# Reading a nanobody interface with thioredoxin, mutation by mutation

The starting design was a nanobody with all three CDR loops set against thioredoxin, on a surface made of helices, strands and nearby loops. All structures and binding outcomes here came from computation rather than experiment.

Target sequence: MATVELTKENFEETLTGSDIVLIDFWAAWCGPCRMFGPVYEQAAQRHPGIVFGKVDTEAQPELAAAFRISSIPTLMAVRERTVLYAQPGALPPQALEELIAEIRSVDMGDLRRRAAEGAAEQG

Starting binder sequence: EVQLVESGGGLVQPGGSLTLSCAASGSTSGILRMAWYRQAPGKKRELVAGILRSIIWKYMDSVKGRFTISRDNAKNSVYLQMNSLRAEDTAVYYCAALQFSPSGRSEYWGQGTLVTVSS

In silico complex, binder last:
């Protein structure tokens, strides 16, 4: 199993322990979610350095509420604890690969420097 | 379908400033990234600056410190503040948007706005 079940108990440690974390918010009653599951699982097998998490919104209503999930499936991408993508809707396999490539392309060093400069400029 | 409309181009003297604007309309849900590209005559189109959500994605090296990209998500608009303009900044500037949706990855381009830096 290449994907990881995320719960309110392991969510924070998962985000702190990994550079890139993808999250599939889903439920068993959701047809499009069930169709996306195999796509997501296969992507997880191709990217062992990325955590592919799944949040069952029926089992984890507090997590769904915390991220204001209003429709499923919702795909979220987090890098270094920063949400870079969060949109309702599943992606086809090629688009999911391209999204991952975009997330990897972000210069996180630049992001950290700009955040530090903004904090220093607080008047 | 996303439509991008640029504005703000024009003629300016070296050392001057311009603000480019790009407004996105249509089915804008799922836009991951918006960016400015430019193309001078006889040159390849090149990325100038990009913004991913509210986080600056990239600046090309030659514009760092002179250009600032920003985004107003409520208006689905992206801006490029160009200061200390130089002759080599002369180009047609294009707004681009990268969208992900159940239909896949889509890339949209505006028609471009001309910036001329000349004395």

Residues are numbered sequentially along each chain, not by an antibody scheme.

In the binder's CDR1, the Gly30 backbone hydrogen-bonded to target Gln87, Leu32 rested against target Tyr85, Leu99 and Glu102, and Arg33 formed a salt bridge with that glutamate. In CDR2, Leu52 and Arg53 met target Leu84, while Ile55, Ile56 and Trp57 lay along the target stretch from Ser105 to Arg114. In CDR3, Phe100 sat among target Tyr85, Leu91, Ala95, Glu98, Leu99 and Glu102. Beside it, binder Leu98 touched target Glu102, and binder Arg105 formed a salt bridge with target Glu98.

This design was the first baseline. Each variant was built on the current baseline and compared with it.

## R53V and S101M

The R53V, S101M form of the binder was predicted to grip the target about as tightly as the baseline. Valine kept arginine's packing against target Leu84. In CDR3, Ser101 had only grazed the target, whereas methionine reached target Gln87. Binder Phe100 also gained a backbone hydrogen bond to target Tyr85, and binder Pro102 met target Gly89. The added contacts brought no net benefit, and neither mutation was kept.

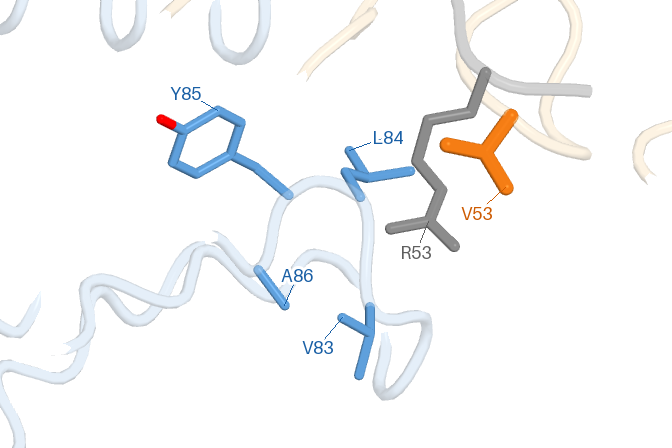
R53V is shown near target Val83, Leu84 and Tyr85, with the old side chain gray, the new one orange and target residues blue. Each close-up shows one of several predicted models, with close polar atoms joined by dashes; the text follows the consensus of the predictions, so the two can differ.

## W57V

With W57V included, the binder was expected to track the baseline closely. Tryptophan had hydrogen-bonded to target Ser105 and leaned on Val106, while valine only skimmed target Val106 and Asp107. The large ring apparently contributed little overall. The baseline stayed unchanged.

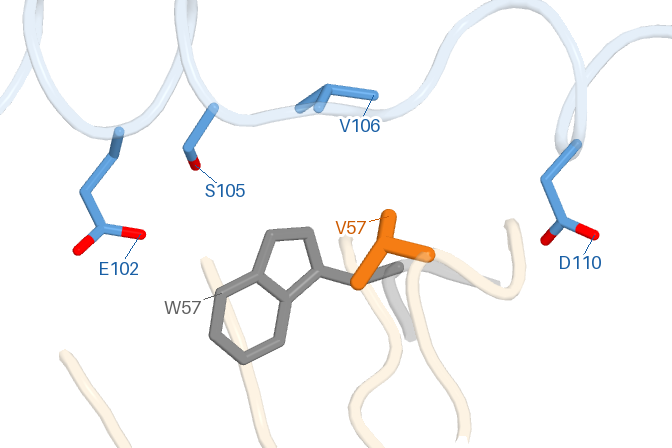
W57V is shown with target Ser105, Val106 and Asp110.

## R53S and W57T

With R53S and W57T in place, the binder outperformed the baseline in the predictions. Ser53 still touched target Leu84 and added a hydrogen bond to the target's Val83 backbone, a natural partner for a short hydroxyl side chain. Thr57 made no stable contact, but binder Leu52 and Ile56 now met target Val106, and Ile56 also reached target Leu111. Smaller side chains may have let CDR2 settle differently, although neither mutation can take the credit alone. Both entered the baseline.

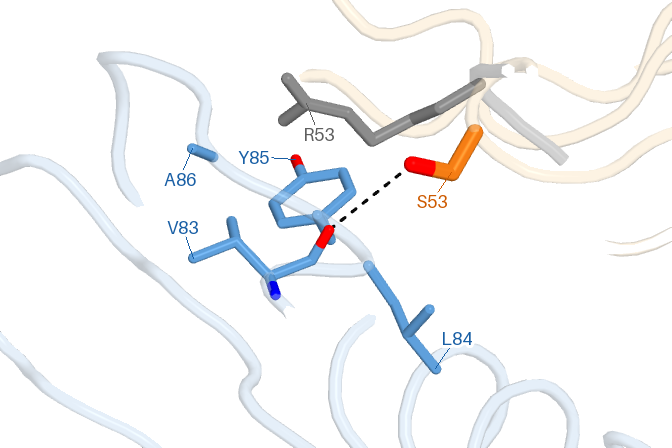
R53S is shown beside target Val83, Leu84 and Tyr85.

## R105M

The R105M form was predicted to grip the target far less tightly. Binder Arg105 had both packed against target Glu98 and paired with its charge. Methionine offers a flexible chain but no charge, so losing the salt bridge is a plausible cause. The variant could not be placed reliably on the target, leaving its contacts unknown, and arginine stayed.

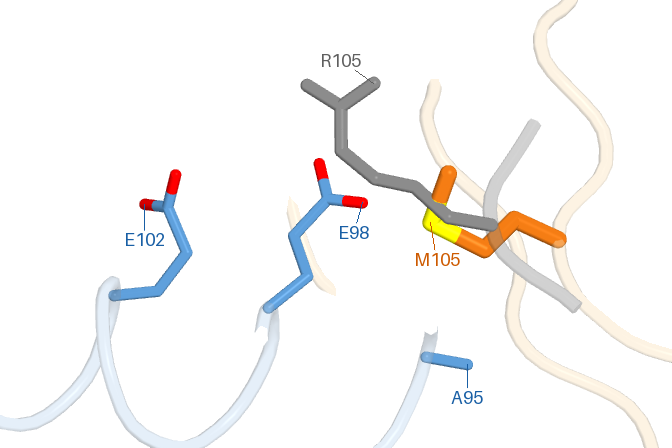
R105M is shown with target Ala95, Glu98 and Glu102.

## I55G

With I55G included, the binder was expected to outbind the baseline. In that baseline, Ile55 made a backbone hydrogen bond to target Arg114, which glycine only brushed. Binder Ile56 gained target Met108, but binder Leu32 lost target Leu99, Leu52 lost target Leu84, and Ser53 lost its bond to target Val83. These contacts do not readily explain the improvement, though glycine's flexibility may have eased strain in CDR2. I55G was carried forward.

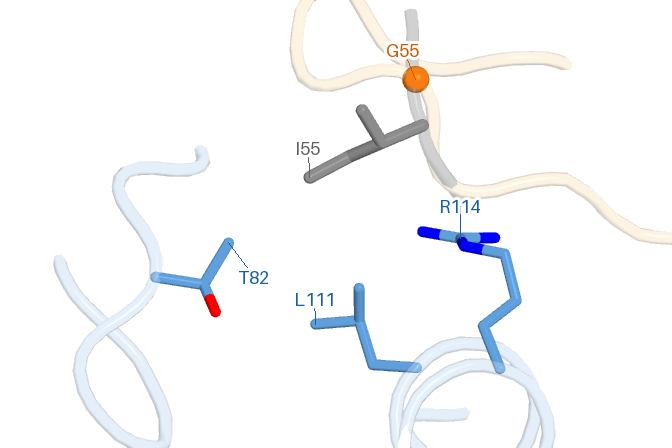
I55G is shown near target Thr82, Leu111 and Arg114.

## L52W

With L52W in place, the modelled binder underperformed the baseline. Leucine and tryptophan both rested on target Val106, so the larger side chain found no new partner. The contacts give no clear reason for the decline, but the ring may have been awkward to accommodate in CDR2. Leucine was retained.

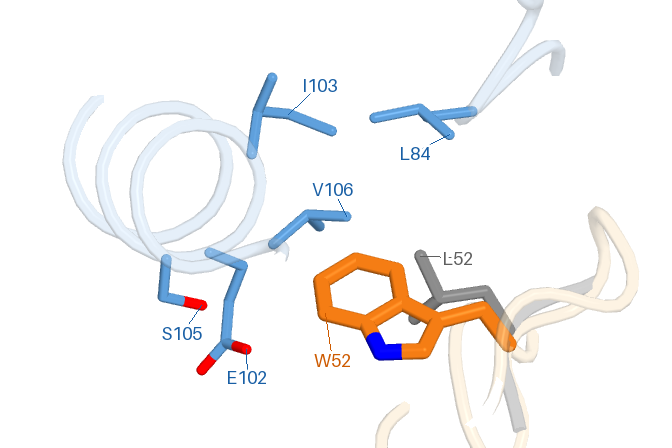
L52W is shown with target Leu84, Ile103 and Val106.

## G30Q

The G30Q form was computed to hold the target much more weakly. The backbone hydrogen bond from binder Gly30 to target Gln87 disappeared, as did one from neighboring Ser29 to the same residue. The new glutamine hardly met target Gln87 and Pro88. Having no side chain probably let glycine bring CDR1 close to the target strand, and it stayed in the baseline.

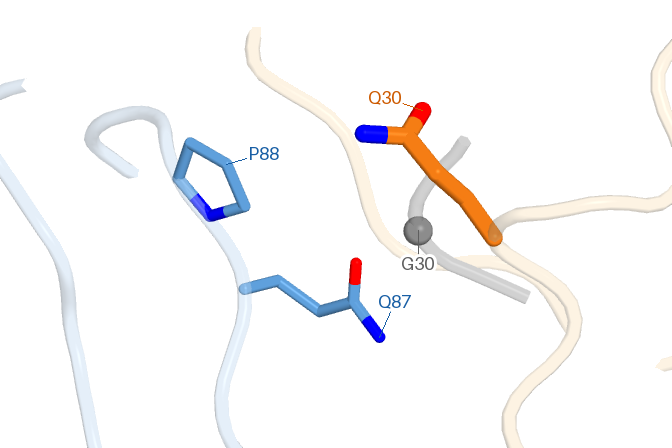
G30Q is shown beside target Gln87 and Pro88.

## P102Y and G104I

Carrying P102Y and G104I, the binder was expected to fall far short of the baseline. Binder Pro102 had lightly touched the target loop from Gly89 to Pro92, and Gly104 had grazed target Pro92 and Ala95. No dependable bound structure emerged for the variant. Proline and glycine often shape turns, so bulky replacements may have distorted CDR3, but their effects cannot be separated. Both mutations were dropped.

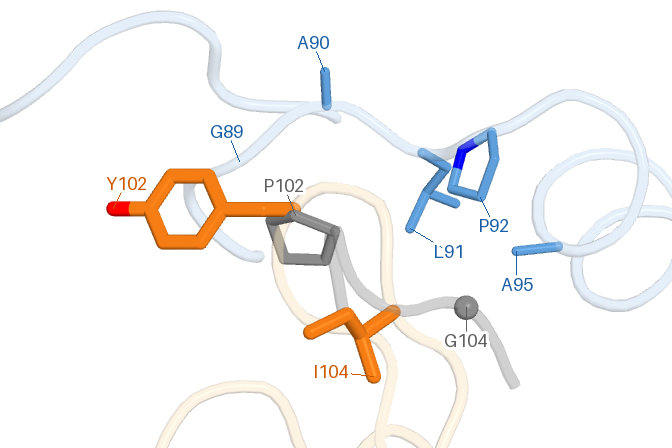
P102Y and G104I are shown with target Gly89 through Pro92 and Ala95.

## I56P

With I56P in place, the binder was predicted to underperform the baseline. Isoleucine had nestled against a hydrophobic patch formed by target Val106, Met108 and Leu111. Proline met target Arg114 instead. Leaving that patch probably cost nonpolar burial, and proline's ring may also have constrained CDR2. Ile56 remained.

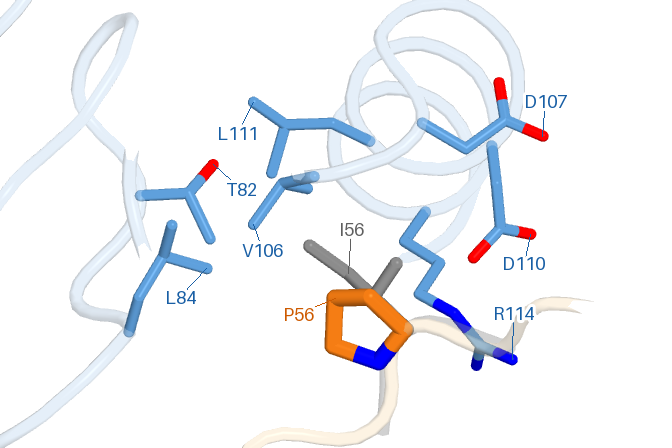
I56P is shown near target Val106, Leu111 and Arg114.

## R105Y

The R105Y form had a far weaker predicted grip. Arginine had lain against target Glu98, while the tyrosine variant's placement was too uncertain to interpret. Like methionine, tyrosine lacks a positive charge, which supports the inference that this acidic part of the target helix favors a basic partner. The mutation was discarded.

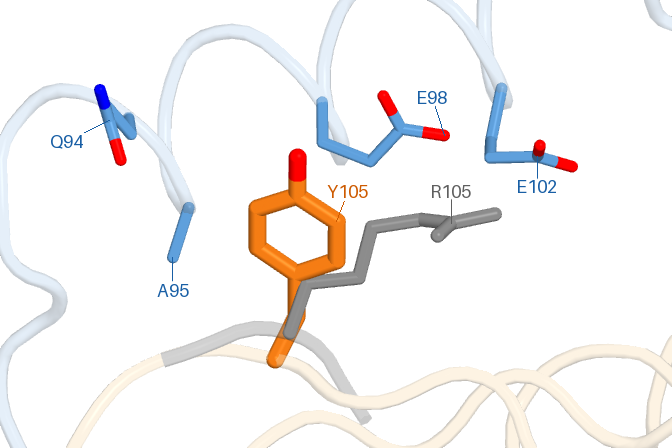
R105Y is shown with target Gln94, Ala95 and Glu98.

## I56P and S103G

With I56P and S103G included, the binder was expected to trail the baseline. Proline again gave up target Val106, Met108 and Leu111, this time touching target Leu84. In CDR3, serine and glycine alike only brushed target Pro92. The result resembled I56P alone, suggesting that S103G offered no rescue. Neither was kept.

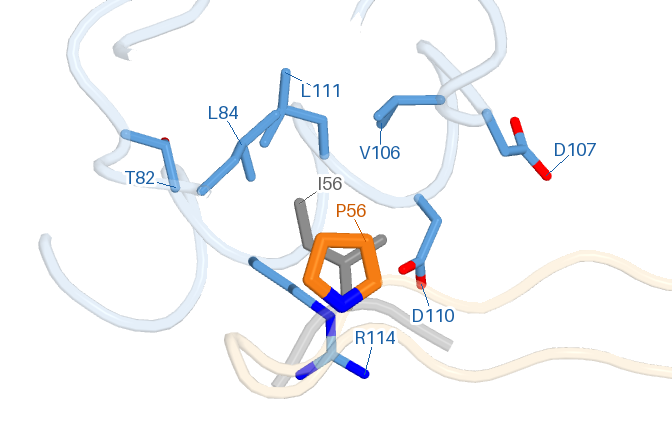
I56P is shown with target Leu84, Val106 and Leu111.

## R33N

With R33N in place, the binder fell far below the baseline in the predictions. Binder Arg33 had formed a salt bridge with target Glu102, which the shorter, neutral asparagine scarcely reached. Because this mutation came alone, it points directly to the value of arginine here, probably through both reach and charge. Arg33 stayed.

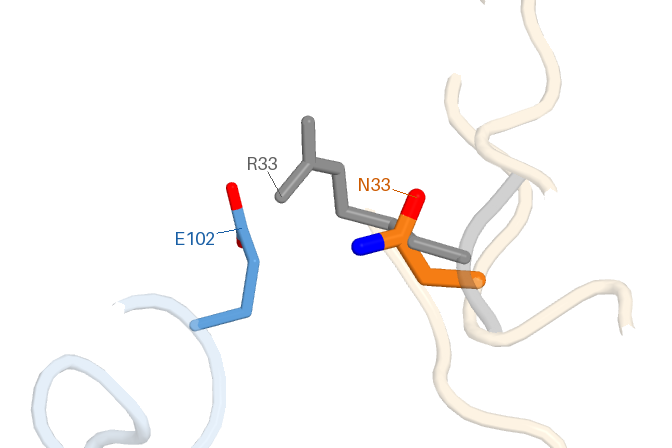
R33N is shown opposite target Glu102.

## L32A and S54G

The L32A, S54G form was predicted to grip far less tightly. Binder Leu32 had contacted target Tyr85 and Glu102, and Ser54 in CDR2 had rested on target Leu84. The variant yielded no trustworthy arrangement on the target. Both mutations remove atoms that had provided packing, so either could have been responsible, and both were set aside.

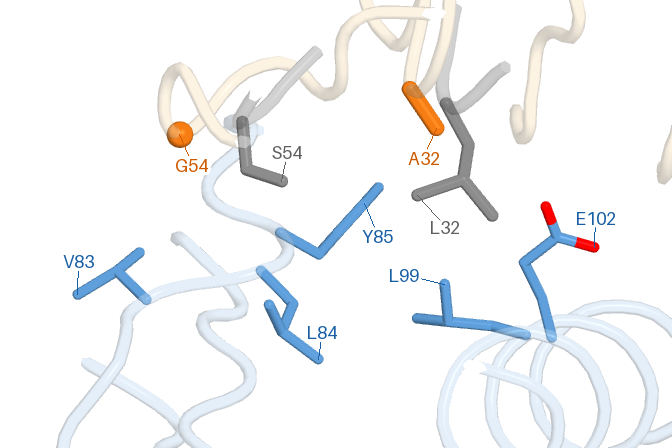
L32A and S54G are shown with target Leu84, Tyr85, Leu99 and Glu102.

## L32F

With L32F included, the binder was expected to outbind the baseline. Phenylalanine kept leucine's contacts with target Tyr85 and Glu102 and extended to target Leu99 and Ile103. Its broad aromatic ring appeared to fill the largely hydrophobic space between strand and helix more completely. L32F joined the baseline.

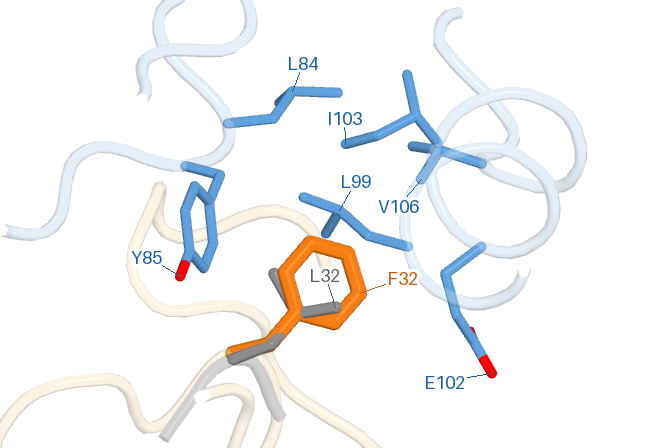
L32F is shown among target Tyr85, Leu99, Glu102 and Ile103.

## F32I and S101I

With F32I and S101I in place, the modelled binder underperformed the baseline by a wide margin. Ile32 retained target Tyr85 but lost target Leu99, Glu102 and Ile103. Binder Ile101, like the serine before it, made only glancing contact. The shorter, branched side chain at binder position 32 is the likelier cause, although it was not tested alone. Neither mutation was carried forward.

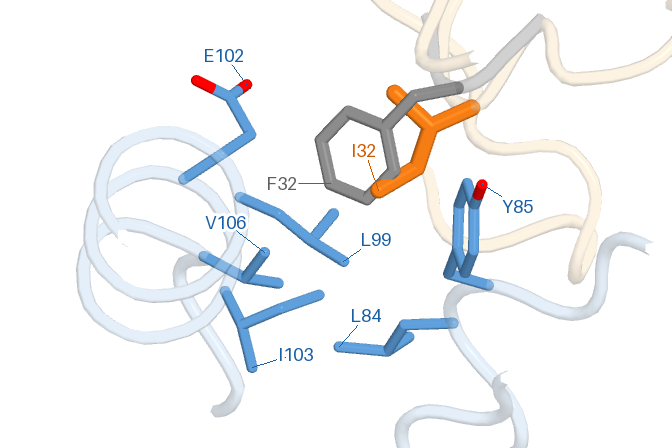
F32I is shown among target Tyr85, Leu99, Glu102 and Ile103.

## F100I

The F100I form was computed to grip the target less tightly. Isoleucine still met target Tyr85, Leu91 and Leu99, and even added a backbone hydrogen bond to Tyr85. However, it lost target Ala95, Glu98 and Glu102, while binder Phe32 lost target Tyr85. The ring's coverage of the helix seemed to be worth more than the new bond, and Phe100 stayed.

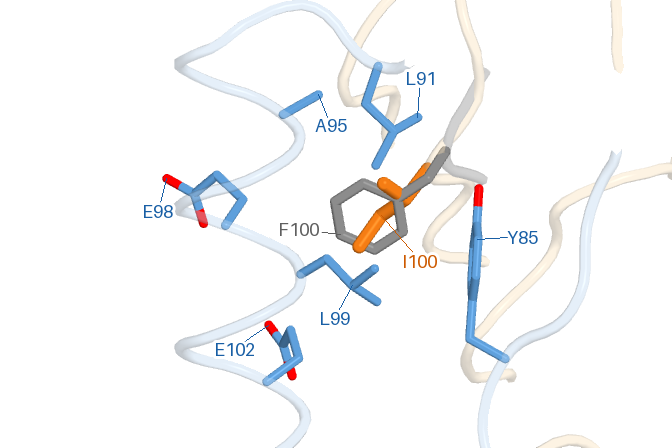
F100I is shown with target Tyr85, Leu91, Ala95 and Leu99.

## P102E and R105H

Carrying P102E and R105H, the binder was expected to underperform the baseline. The new glutamate touched target Gly89, as proline had. Histidine lay against target Gln94, Ala95 and Glu98 but made no salt bridge. Elsewhere, binder Gly30 lost its bond to target Gln87, Ile56 lost target Met108, and Phe100 lost target Glu102. Histidine is mostly neutral, so the decline fits the other Arg105 replacements, though P102E may have contributed. Both were dropped.

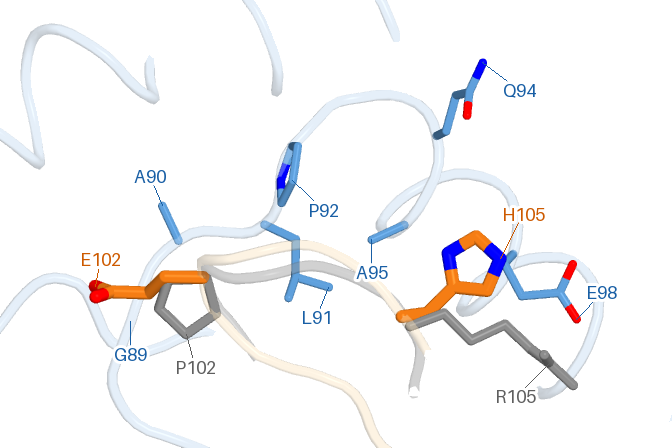
R105H and P102E are shown with target Gly89, Gln94, Ala95 and Glu98.

## S53W and L98H

With S53W and L98H in place, the binder was predicted to fare far worse than the baseline. Ser53 had only skimmed target Leu84, and tryptophan, despite its size, merely grazed target Val83. Binder Leu98 had packed against target Glu102, which histidine hardly touched. Unaccommodated bulk, lost packing or both could explain the result. Neither mutation was kept.

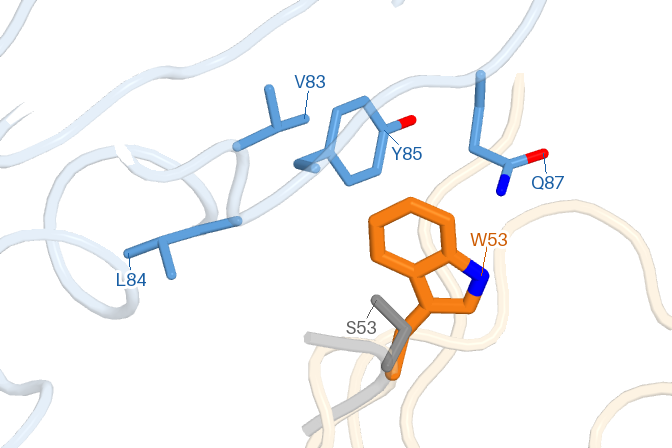
S53W is shown near target Val83, Leu84 and Tyr85.

## The final design

The best design in the series carried L32F, R53S, I55G and W57T, and its predicted binding ranked far above that of the start.

Final binder sequence: EVQLVESGGGLVQPGGSLTLSCAASGSTSGIFRMAWYRQAPGKKRELVAGILSSGITKYMDSVKGRFTISRDNAKNSVYLQMNSLRAEDTAVYYCAALQFSPSGRSEYWGQGTLVTVSS

Its interface was modelled with confidence. In this structure, binder Gly55 made a backbone hydrogen bond to target Arg114, and binder Thr57 hydrogen-bonded to target Asp110. Neither residue showed those bonds when first introduced, so such fine details deserve caution.

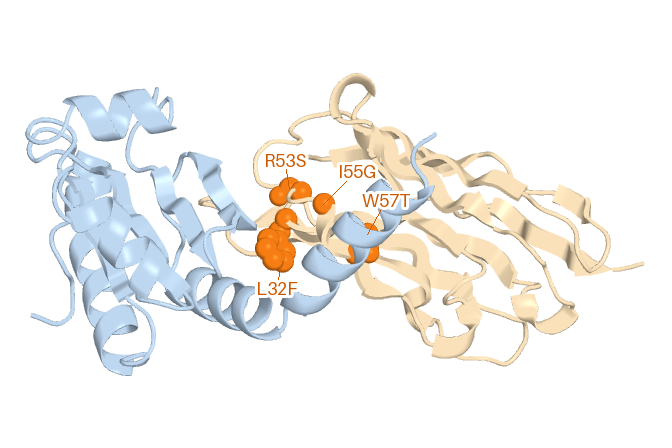
The whole final complex is shown with the target pale blue, the binder pale orange and side chains that differ from the start as orange spheres.

## What this target wants from a binder

The predictions favor an aromatic core flanked by positive charges. Phenylalanines at binder positions 32 and 100 cover the surface around target Tyr85 and Leu99, while binder Arg33 and Arg105 pair with target Glu102 and Glu98, respectively. Around that core, they favor binder Gly30 for a close approach to target Gln87, and binder Ile56 for the patch of target Val106, Met108 and Leu111. Elsewhere in CDR2, small residues did well: Gly55, and Ser53 together with Thr57.

The predictions argue against replacing either arginine with a neutral residue, shrinking the core side chains, or placing glutamine at binder position 30, tryptophan at 52 or proline at 56. Binder Leu98, Pro102 and Gly104 also look worth preserving, although they were changed only in paired mutations.